# Redesigning a nanobody against a DZANK-type domain

The target, a DZANK-type domain-containing protein from a Chloroflexota bacterium: MQTCTICNALSPDTATHCVNCQSDLREYSSTSVALKRFRSNPRVKYVRITVAHNCCPACREREGAYSKDDAPRLPVEGCSSQHGCRCFYQPFLEDLYP

The starting nanobody: QVQLVESGGGLVQAGDSLRLSCAASGRTSSYYYIGWFRQALGKEREFVAVIFMRSGSTYYTDSVKGRFTISRDNAKNTVYLQMNSLKPEDTAVYYCARAKLFIRSGEELEFEYDYWGQGTQVTVSS

Predicted complex (target, then binder):
Amino acid sequence: MQTCTICNALSPDTATHCVNCQSDLREYSSTSVALKRFRSNPRVKYVRITVAHNCCPACREREGAYSKDDAPRLPVEGCSSQHGCRCFYQPFLEDLYP
Amino acid sequence: QVQLVESGGGLVQAGDSLRLSCAASGRTSSYYYIGWFRQALGKEREFVAVIFMRSGSTYYTDSVKGRFTISRDNAKNTVYLQMNSLKPEDTAVYYCARAKLFIRSGEELEFEYDYWGQGTQVTVSS
């Protein structure tokens, strides 16, 4: 499920626009706003995608840490969870080299 | 399961170039890194380079920067290591590996490698 930051309504994972206010969820979903905030913050270097303990295979595939510009978008495309994708971003400030 | 197969190794002279390939098959994904390691006789395996399959973001060990270039072809699920200006010190078995970046206890970021290829020998004579 996607939460709209404009009106707080829930929309399906596949929706491109909020079912209540028609805001563009690529811009205004809670996960989209979070990713933009982390990407624009120079102190944030990496984001972690945290998955539910009982997540679907698609969500498990996306689990892990990414540089902020490499992180895939949420909700996870192809998520088969009954109530939709529950993944979220966490910011990480520490520098890392491979 | 994922299988990684290296190719392109051989015997060359110092200053020559080689291109290694790592073909991935099975349950592949663009949300992984694929990278190269090398192990010289009697030494520990060392990191060479990695690429993030989705974005093409790359990282290199210092001793190969400017000489080696890692690239990928997502349509073929294949990663290449172009090795230029080869030196005898580059002599090693080269392995490809698939990796994820994780946060470990104590908030350290590390690569975890889940699949490895069999290796391909590169020998650089002086």

The target site combines strands (Tyr46, Arg48, Gly64 to Ser67, Phe92), charged helical residues (Glu61, Arg62, Asp70) and loops (Glu63, Pro72, Leu96 to Pro98). Every structure, gain, loss and tie here is computed rather than measured.

Each step modifies the incumbent, the best design so far. Substituted residues belong to the nanobody and their contact partners to the target. Numbering is sequential, not an antibody scheme.

## Step 1: tyrosine 31 to aspartate, lysine 100 to glutamate, leucine 101 to threonine

Tyr31 rests against target Glu61, Arg62 and Pro72. Lys100 hydrogen-bonds to Tyr66 and the Glu61 and Glu63 backbone, while Leu101 contacts Tyr46 and Ala65. Is this variant better, worse or tied?

Prediction: Far worse, with no reliable binding arrangement. Two new negative charges near target glutamates may cause repulsion.

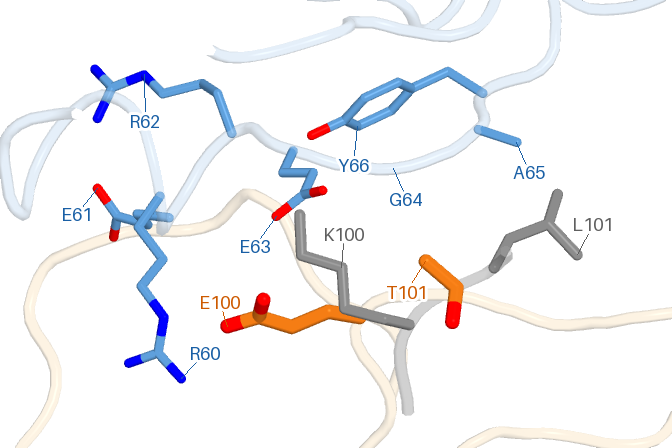
Leucine 101 to threonine and lysine 100 to glutamate, overlaid on the earlier pose, with old side chains gray, new ones orange and target Arg60 to Tyr66 blue. Here and below, any dashes link polar atoms that lie close in one sampled model; the description keeps to bonds found in a majority of the models.

## Step 2: phenylalanine 52 to tyrosine, tyrosine 59 to valine, glutamate 107 to lysine

Phe52 meets target Tyr66 and Asp70, Tyr59 meets Pro98, and Glu107 meets Phe92. What do these substitutions do to affinity?

Prediction: They reduce it. The nanobody's placement becomes uncertain, so contacts cannot identify the cause.

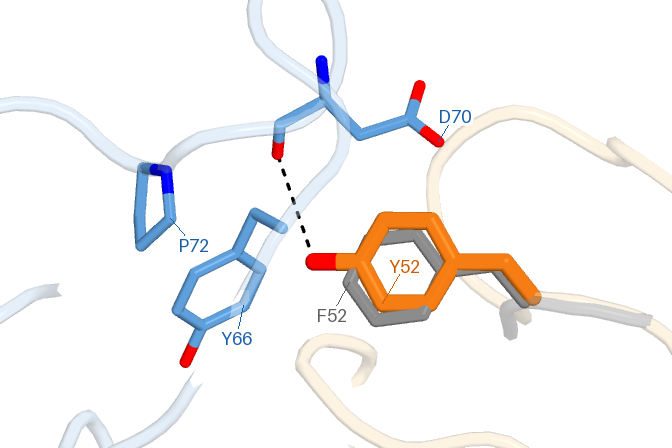
Phenylalanine 52 to tyrosine, beside target Tyr66, Asp70 and Pro72.

## Step 3: tyrosine 31 to valine, serine 57 to lysine, leucine 101 to tyrosine

Tyr31 covers target Glu61, Arg62 and Pro72, Ser57 hydrogen-bonds to Asp70, and Leu101 touches Tyr46 and Ala65. Is this change neutral for binding?

Prediction: No, it is strongly detrimental. No dependable pose emerges. Valine may cover too little surface, or the larger residues may crowd the interface.

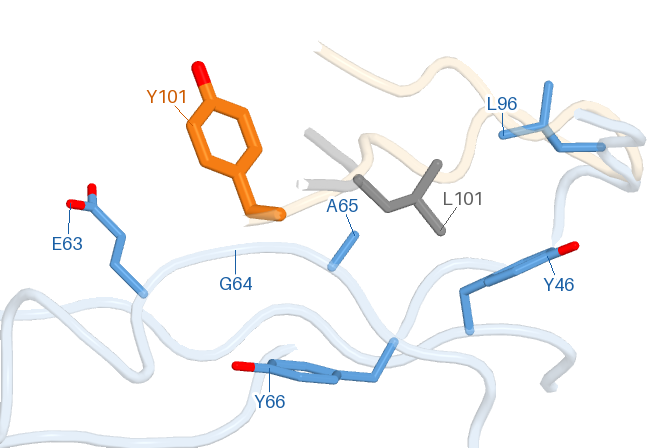
Leucine 101 to tyrosine, overlaid on the earlier pose near target Tyr46, Ala65 and Leu96.

## Step 4: tyrosine 31 to tryptophan, phenylalanine 102 to methionine, glutamate 107 to isoleucine

Tyr31 lies against target Glu61, Arg62 and Pro72, Phe102 against Gly64, and Glu107 against Phe92. Do these substitutions reduce binding?

Prediction: No, they increase it, and this becomes the incumbent. Trp31 contacts Arg62 and Pro72, Met102 keeps Gly64, and Ile107 only grazes Phe92. A broader ring may suit the arginine and proline surfaces, though no substitution can be credited alone.

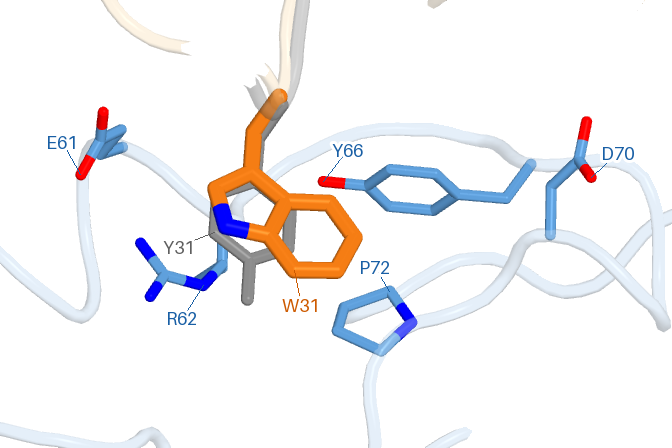
Tyrosine 31 to tryptophan, near target Glu61, Arg62 and Pro72.

## Step 5: tyrosine 32 to arginine, phenylalanine 52 to tyrosine, leucine 101 to valine

Tyr32 brushes target Glu61, Phe52 contacts Tyr66 and Asp70, and Leu101 contacts Tyr46 and Ala65. Would I regret ordering this variant?

Prediction: Probably, as binding gets much worse. Without a trustworthy pose, the three effects cannot be separated.

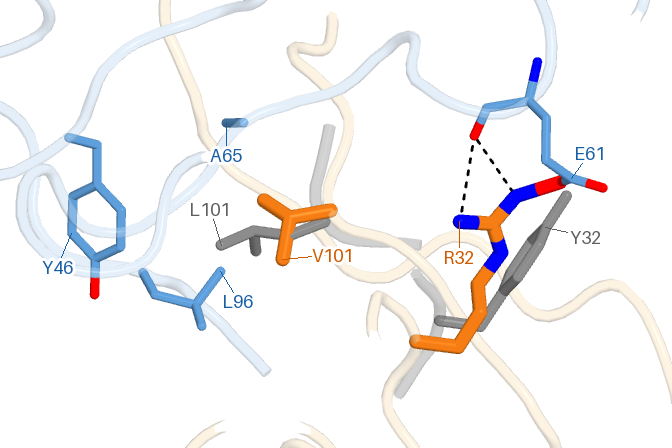
Leucine 101 to valine and tyrosine 32 to arginine, with target Tyr46, Glu61 and Ala65.

## Step 6: phenylalanine 52 to tyrosine

Phe52, in CDR2, sits against target Tyr66 and Asp70. Does this lone substitution rate as better, worse or a tie?

Prediction: Far worse, with no settled pose. Tyrosine adds only a hydroxyl, which suggests that this spot lacks room for it or buries it without a suitable partner. This may also have contributed in steps 2 and 5.

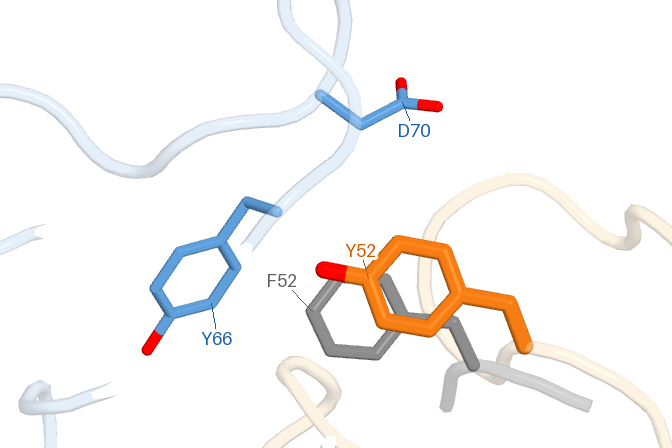
Phenylalanine 52 to tyrosine, beside target Tyr66 and Asp70.

## Step 7: serine 57 to asparagine, lysine 100 to glutamate, isoleucine 107 to asparagine

Ser57 hydrogen-bonds to target Asp70, and Lys100 to Tyr66 and the Glu61 and Glu63 backbone. Ile107 skims Phe92. What happens to affinity?

Prediction: It falls sharply, and the placement is unreliable. Glutamate cannot donate hydrogen bonds to backbone carbonyls as lysine can, a plausible problem shared with step 1.

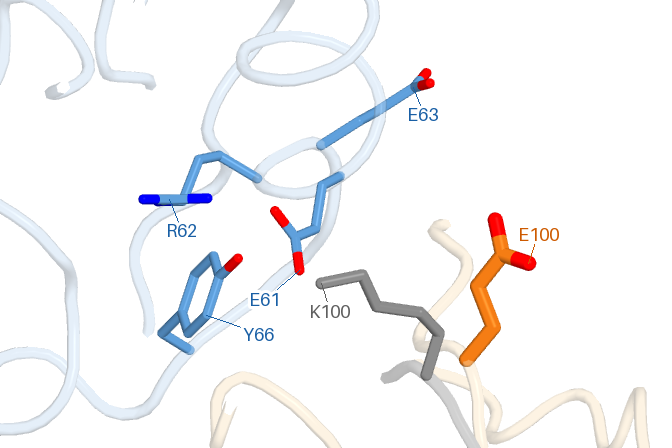
Lysine 100 to glutamate, overlaid on the earlier pose near target Glu61, Glu63 and Tyr66.

## Step 8: serine 29 to alanine, lysine 100 to arginine, glutamate 108 to lysine

Ser29 hydrogen-bonds to target Glu61, and Lys100 to Glu61, Glu63 and Tyr66. Glu108 has no consistent partner. Is this combination neutral?

Prediction: No, it is detrimental. Ala29 loses its hydrogen bond and Lys108 stays unengaged. Arg100 bonds to the Arg60 and Glu63 backbone instead. Nanobody Trp31 gains Ala71 and Leu109 gains Phe92, but the original hydrogen bonds may matter more.

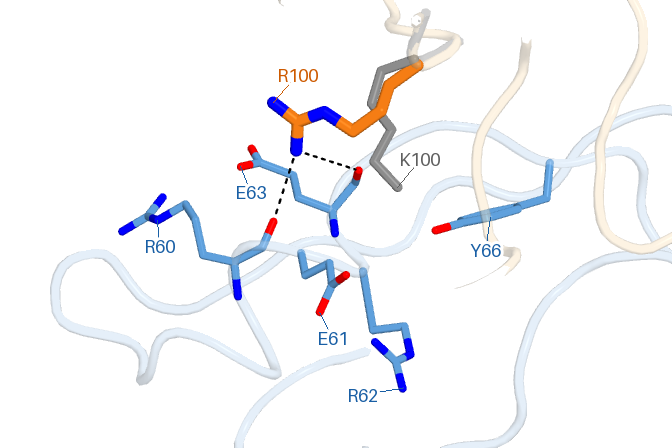
Lysine 100 to arginine, with target Arg60, Glu61, Glu63 and Tyr66.

## Step 9: tyrosine 59 to methionine, isoleucine 103 to leucine, phenylalanine 111 to tryptophan

In the incumbent, Tyr59 grazes target Tyr46 and Ser67, Ile103 contacts Arg48, Ala65 and Phe92, and Phe111 has no lasting contact. Do these substitutions weaken binding?

Prediction: No, they strengthen it, and all are carried forward. Met59 and Trp111 both meet Pro98, while Leu103 keeps Arg48 and Phe92. Nanobody framework residues Phe47 and Thr61 engage Tyr97, and Leu109 gains Ala65, although Lys100 loses its Tyr66 bond. Fuller coverage of the target's nonpolar tail may explain the gain.

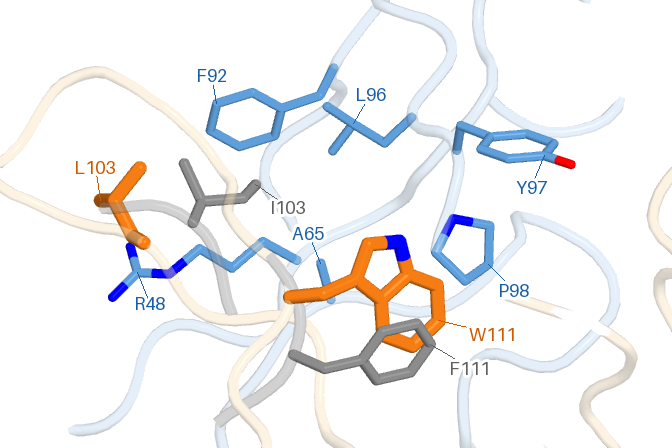
Isoleucine 103 to leucine and phenylalanine 111 to tryptophan, with target Arg48, Phe92 and Pro98.

## Step 10: valine 50 to isoleucine, serine 55 to proline, leucine 109 to arginine

Val50 brushes target Pro98, Ser55 hydrogen-bonds to Asp70, and Leu109 nestles among Tyr46, Ala65, Phe92 and Leu96. Is this an order I would regret?

Prediction: Probably, since binding is far weaker. Pro55 loses Asp70. Arg109 keeps Phe92 and Leu96 and forms a salt bridge with Glu94, but gives up Tyr46 and Ala65, and nanobody Leu103 loses Arg48. Ile50's contact with Pro98 and new hydrogen bonds to Ser67 and Asp70 apparently cannot compensate.

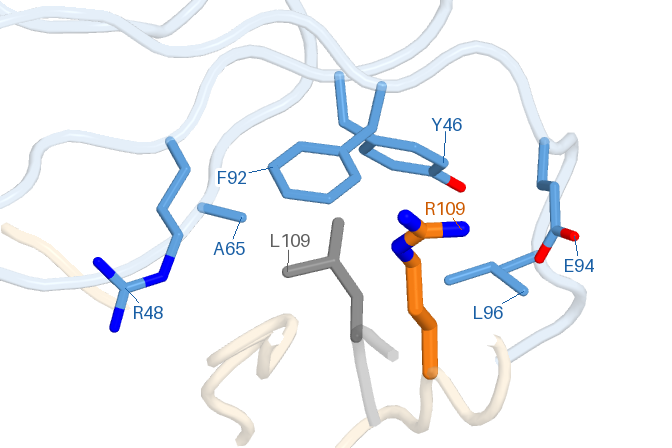
Leucine 109 to arginine, with target Tyr46, Phe92, Glu94 and Leu96.

## Step 11: phenylalanine 52 to lysine, methionine 102 to tyrosine, tryptophan 111 to phenylalanine

Phe52 touches target Tyr66 and Asp70, Met102 now touches Glu63, and Trp111 covers Pro98. Which tag fits: better, worse or tie?

Prediction: Far worse, without a credible pose. Lysine could in principle pair with Asp70, but may be a poor replacement for a ring against Tyr66.

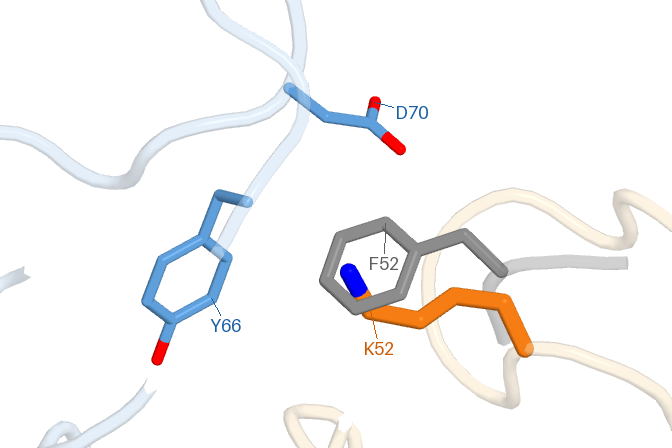
Phenylalanine 52 to lysine, beside target Tyr66 and Asp70.

## Step 12: serine 55 to glutamine, leucine 103 to aspartate, leucine 109 to isoleucine

Ser55 bonds to target Asp70, Leu103 contacts Arg48 and Phe92, and Leu109 contacts Tyr46, Ala65, Phe92 and Leu96. How does affinity respond?

Prediction: It drops steeply, leaving the new contacts uncertain. Burying aspartate's charge beside Phe92 could be costly, even with Arg48 nearby.

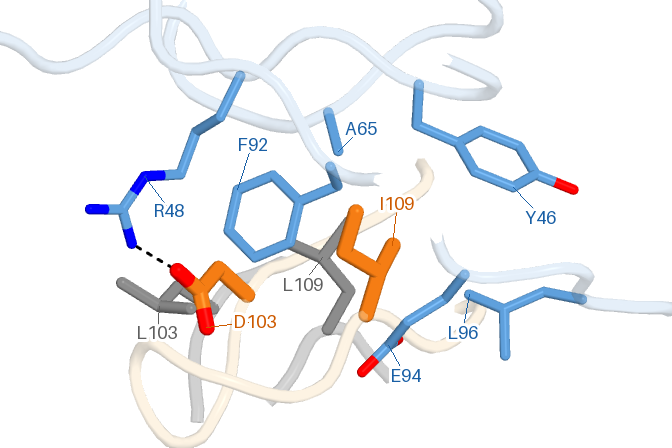
Leucine 109 to isoleucine and leucine 103 to aspartate, with target Tyr46, Arg48 and Phe92.

## Step 13: tryptophan 31 to tyrosine, methionine 102 to isoleucine, leucine 103 to serine

Trp31 spans target Glu61, Arg62, Tyr66 and Pro72, Met102 meets Glu63, and Leu103 meets Arg48 and Phe92. Are these substitutions neutral?

Prediction: No, they are detrimental. Tyr31 keeps the same partners, but Ile102 disengages and Ser103 retains only Arg48. The lost packing probably outweighs nanobody Ser29's new packing against Glu61.

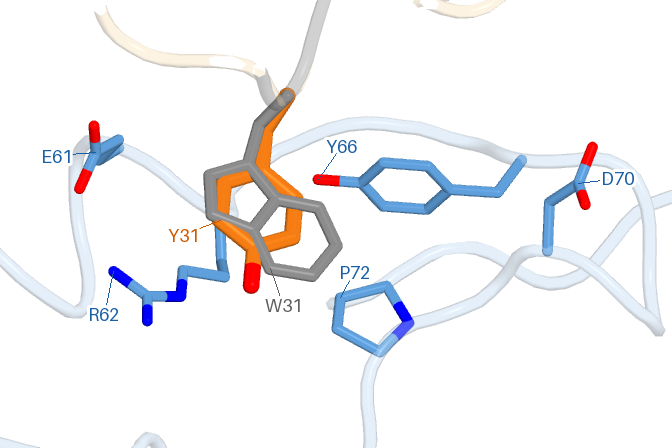
Tryptophan 31 to tyrosine, with target Glu61, Arg62, Tyr66 and Pro72.

## Step 14: phenylalanine 52 to isoleucine, leucine 103 to phenylalanine, leucine 109 to isoleucine

Phe52 lies against target Tyr66 and Asp70, while both leucines cover the patch around Phe92. Does this combination reduce binding?

Prediction: Yes, greatly, and no convincing pose remains. All three residues stay hydrophobic, so side-chain shape probably matters at one or more of these positions.

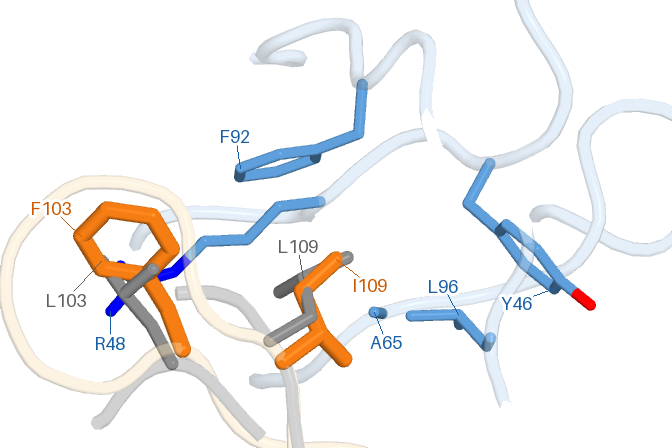
Leucine 109 to isoleucine and leucine 103 to phenylalanine, with target Tyr46, Arg48 and Phe92.

## Step 15: leucine 101 to valine

Leu101, in CDR3, touches target Tyr46, Ala65 and Leu96, and its backbone hydrogen-bonds to that of Ala65. Would I regret ordering this substitution?

Prediction: No, it improves binding and joins the incumbent. Val101 keeps only the Ala65 contact and backbone bond. Valine favors extended strands, so it may steady that pairing. Its benefit was perhaps masked in step 5 by nanobody Tyr52.

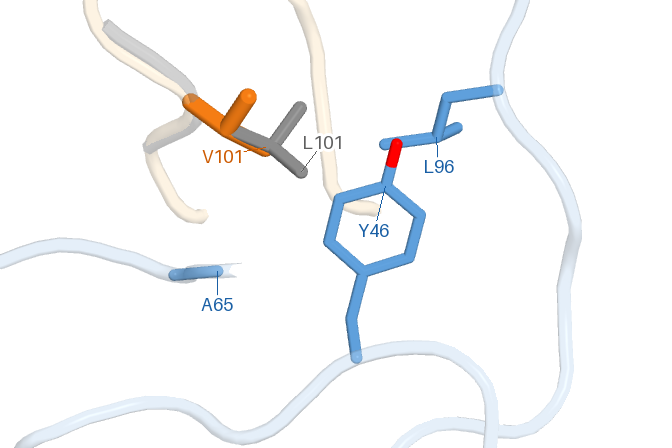
Leucine 101 to valine, with target Tyr46, Ala65 and Leu96.

## Step 16: serine 29 to glycine

Ser29, in CDR1, rests against target Glu61. Is the variant better, worse or tied?

Prediction: Roughly tied, so the incumbent stays. Gly29 scarcely reaches Glu61, suggesting that this contact contributes little.

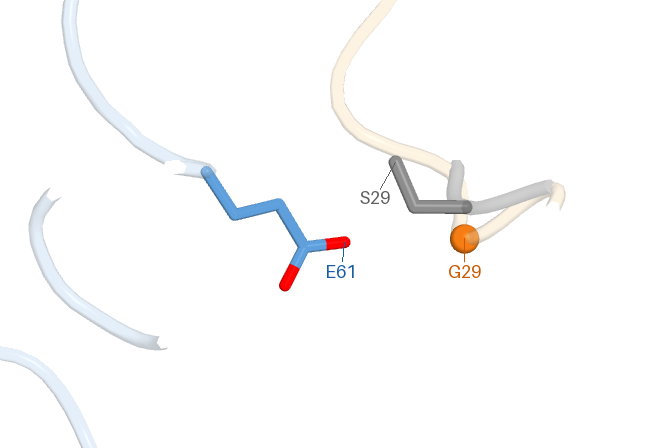
Serine 29 to glycine, beside target Glu61.

## What does this target want from a binder?

The best design combines steps 4, 9 and 15 and is predicted to bind far better than the start, with a confidently modelled interface.

Its sequence: QVQLVESGGGLVQAGDSLRLSCAASGRTSSWYYIGWFRQALGKEREFVAVIFMRSGSTMYTDSVKGRFTISRDNAKNTVYLQMNSLKPEDTAVYYCARAKVMLRSGIELEWEYDYWGQGTQVTVSS

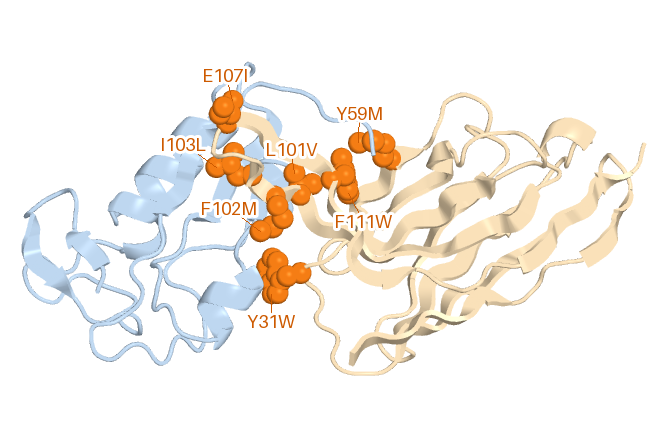
The final complex, with the target pale blue, the nanobody pale orange and side chains that differ from the start as orange spheres.

At the center, the predictions favor a compact Val101 pairing with the target's Ala65 backbone, and Phe52 against target Tyr66 and Asp70. Single substitutions support both choices, whereas the remaining preferences are inferred from combined changes.

On the charged side, they favor hydrogen-bond donors: Ser55 and Ser57 for target Asp70, and Lys100 for target Tyr66 and the Glu61 and Glu63 backbone. Trp31 lays a broad ring over target Arg62 and Pro72. On the nonpolar side, they favor Leu103 and Leu109 around target Phe92, and Met59 and Trp111 around target Pro98.

They disfavor tyrosine at nanobody position 52, along with combinations that put an acid at 100, a polar residue at 103, or replacements at 55, 57 or 109. Matching shape appears to matter more than adding contacts.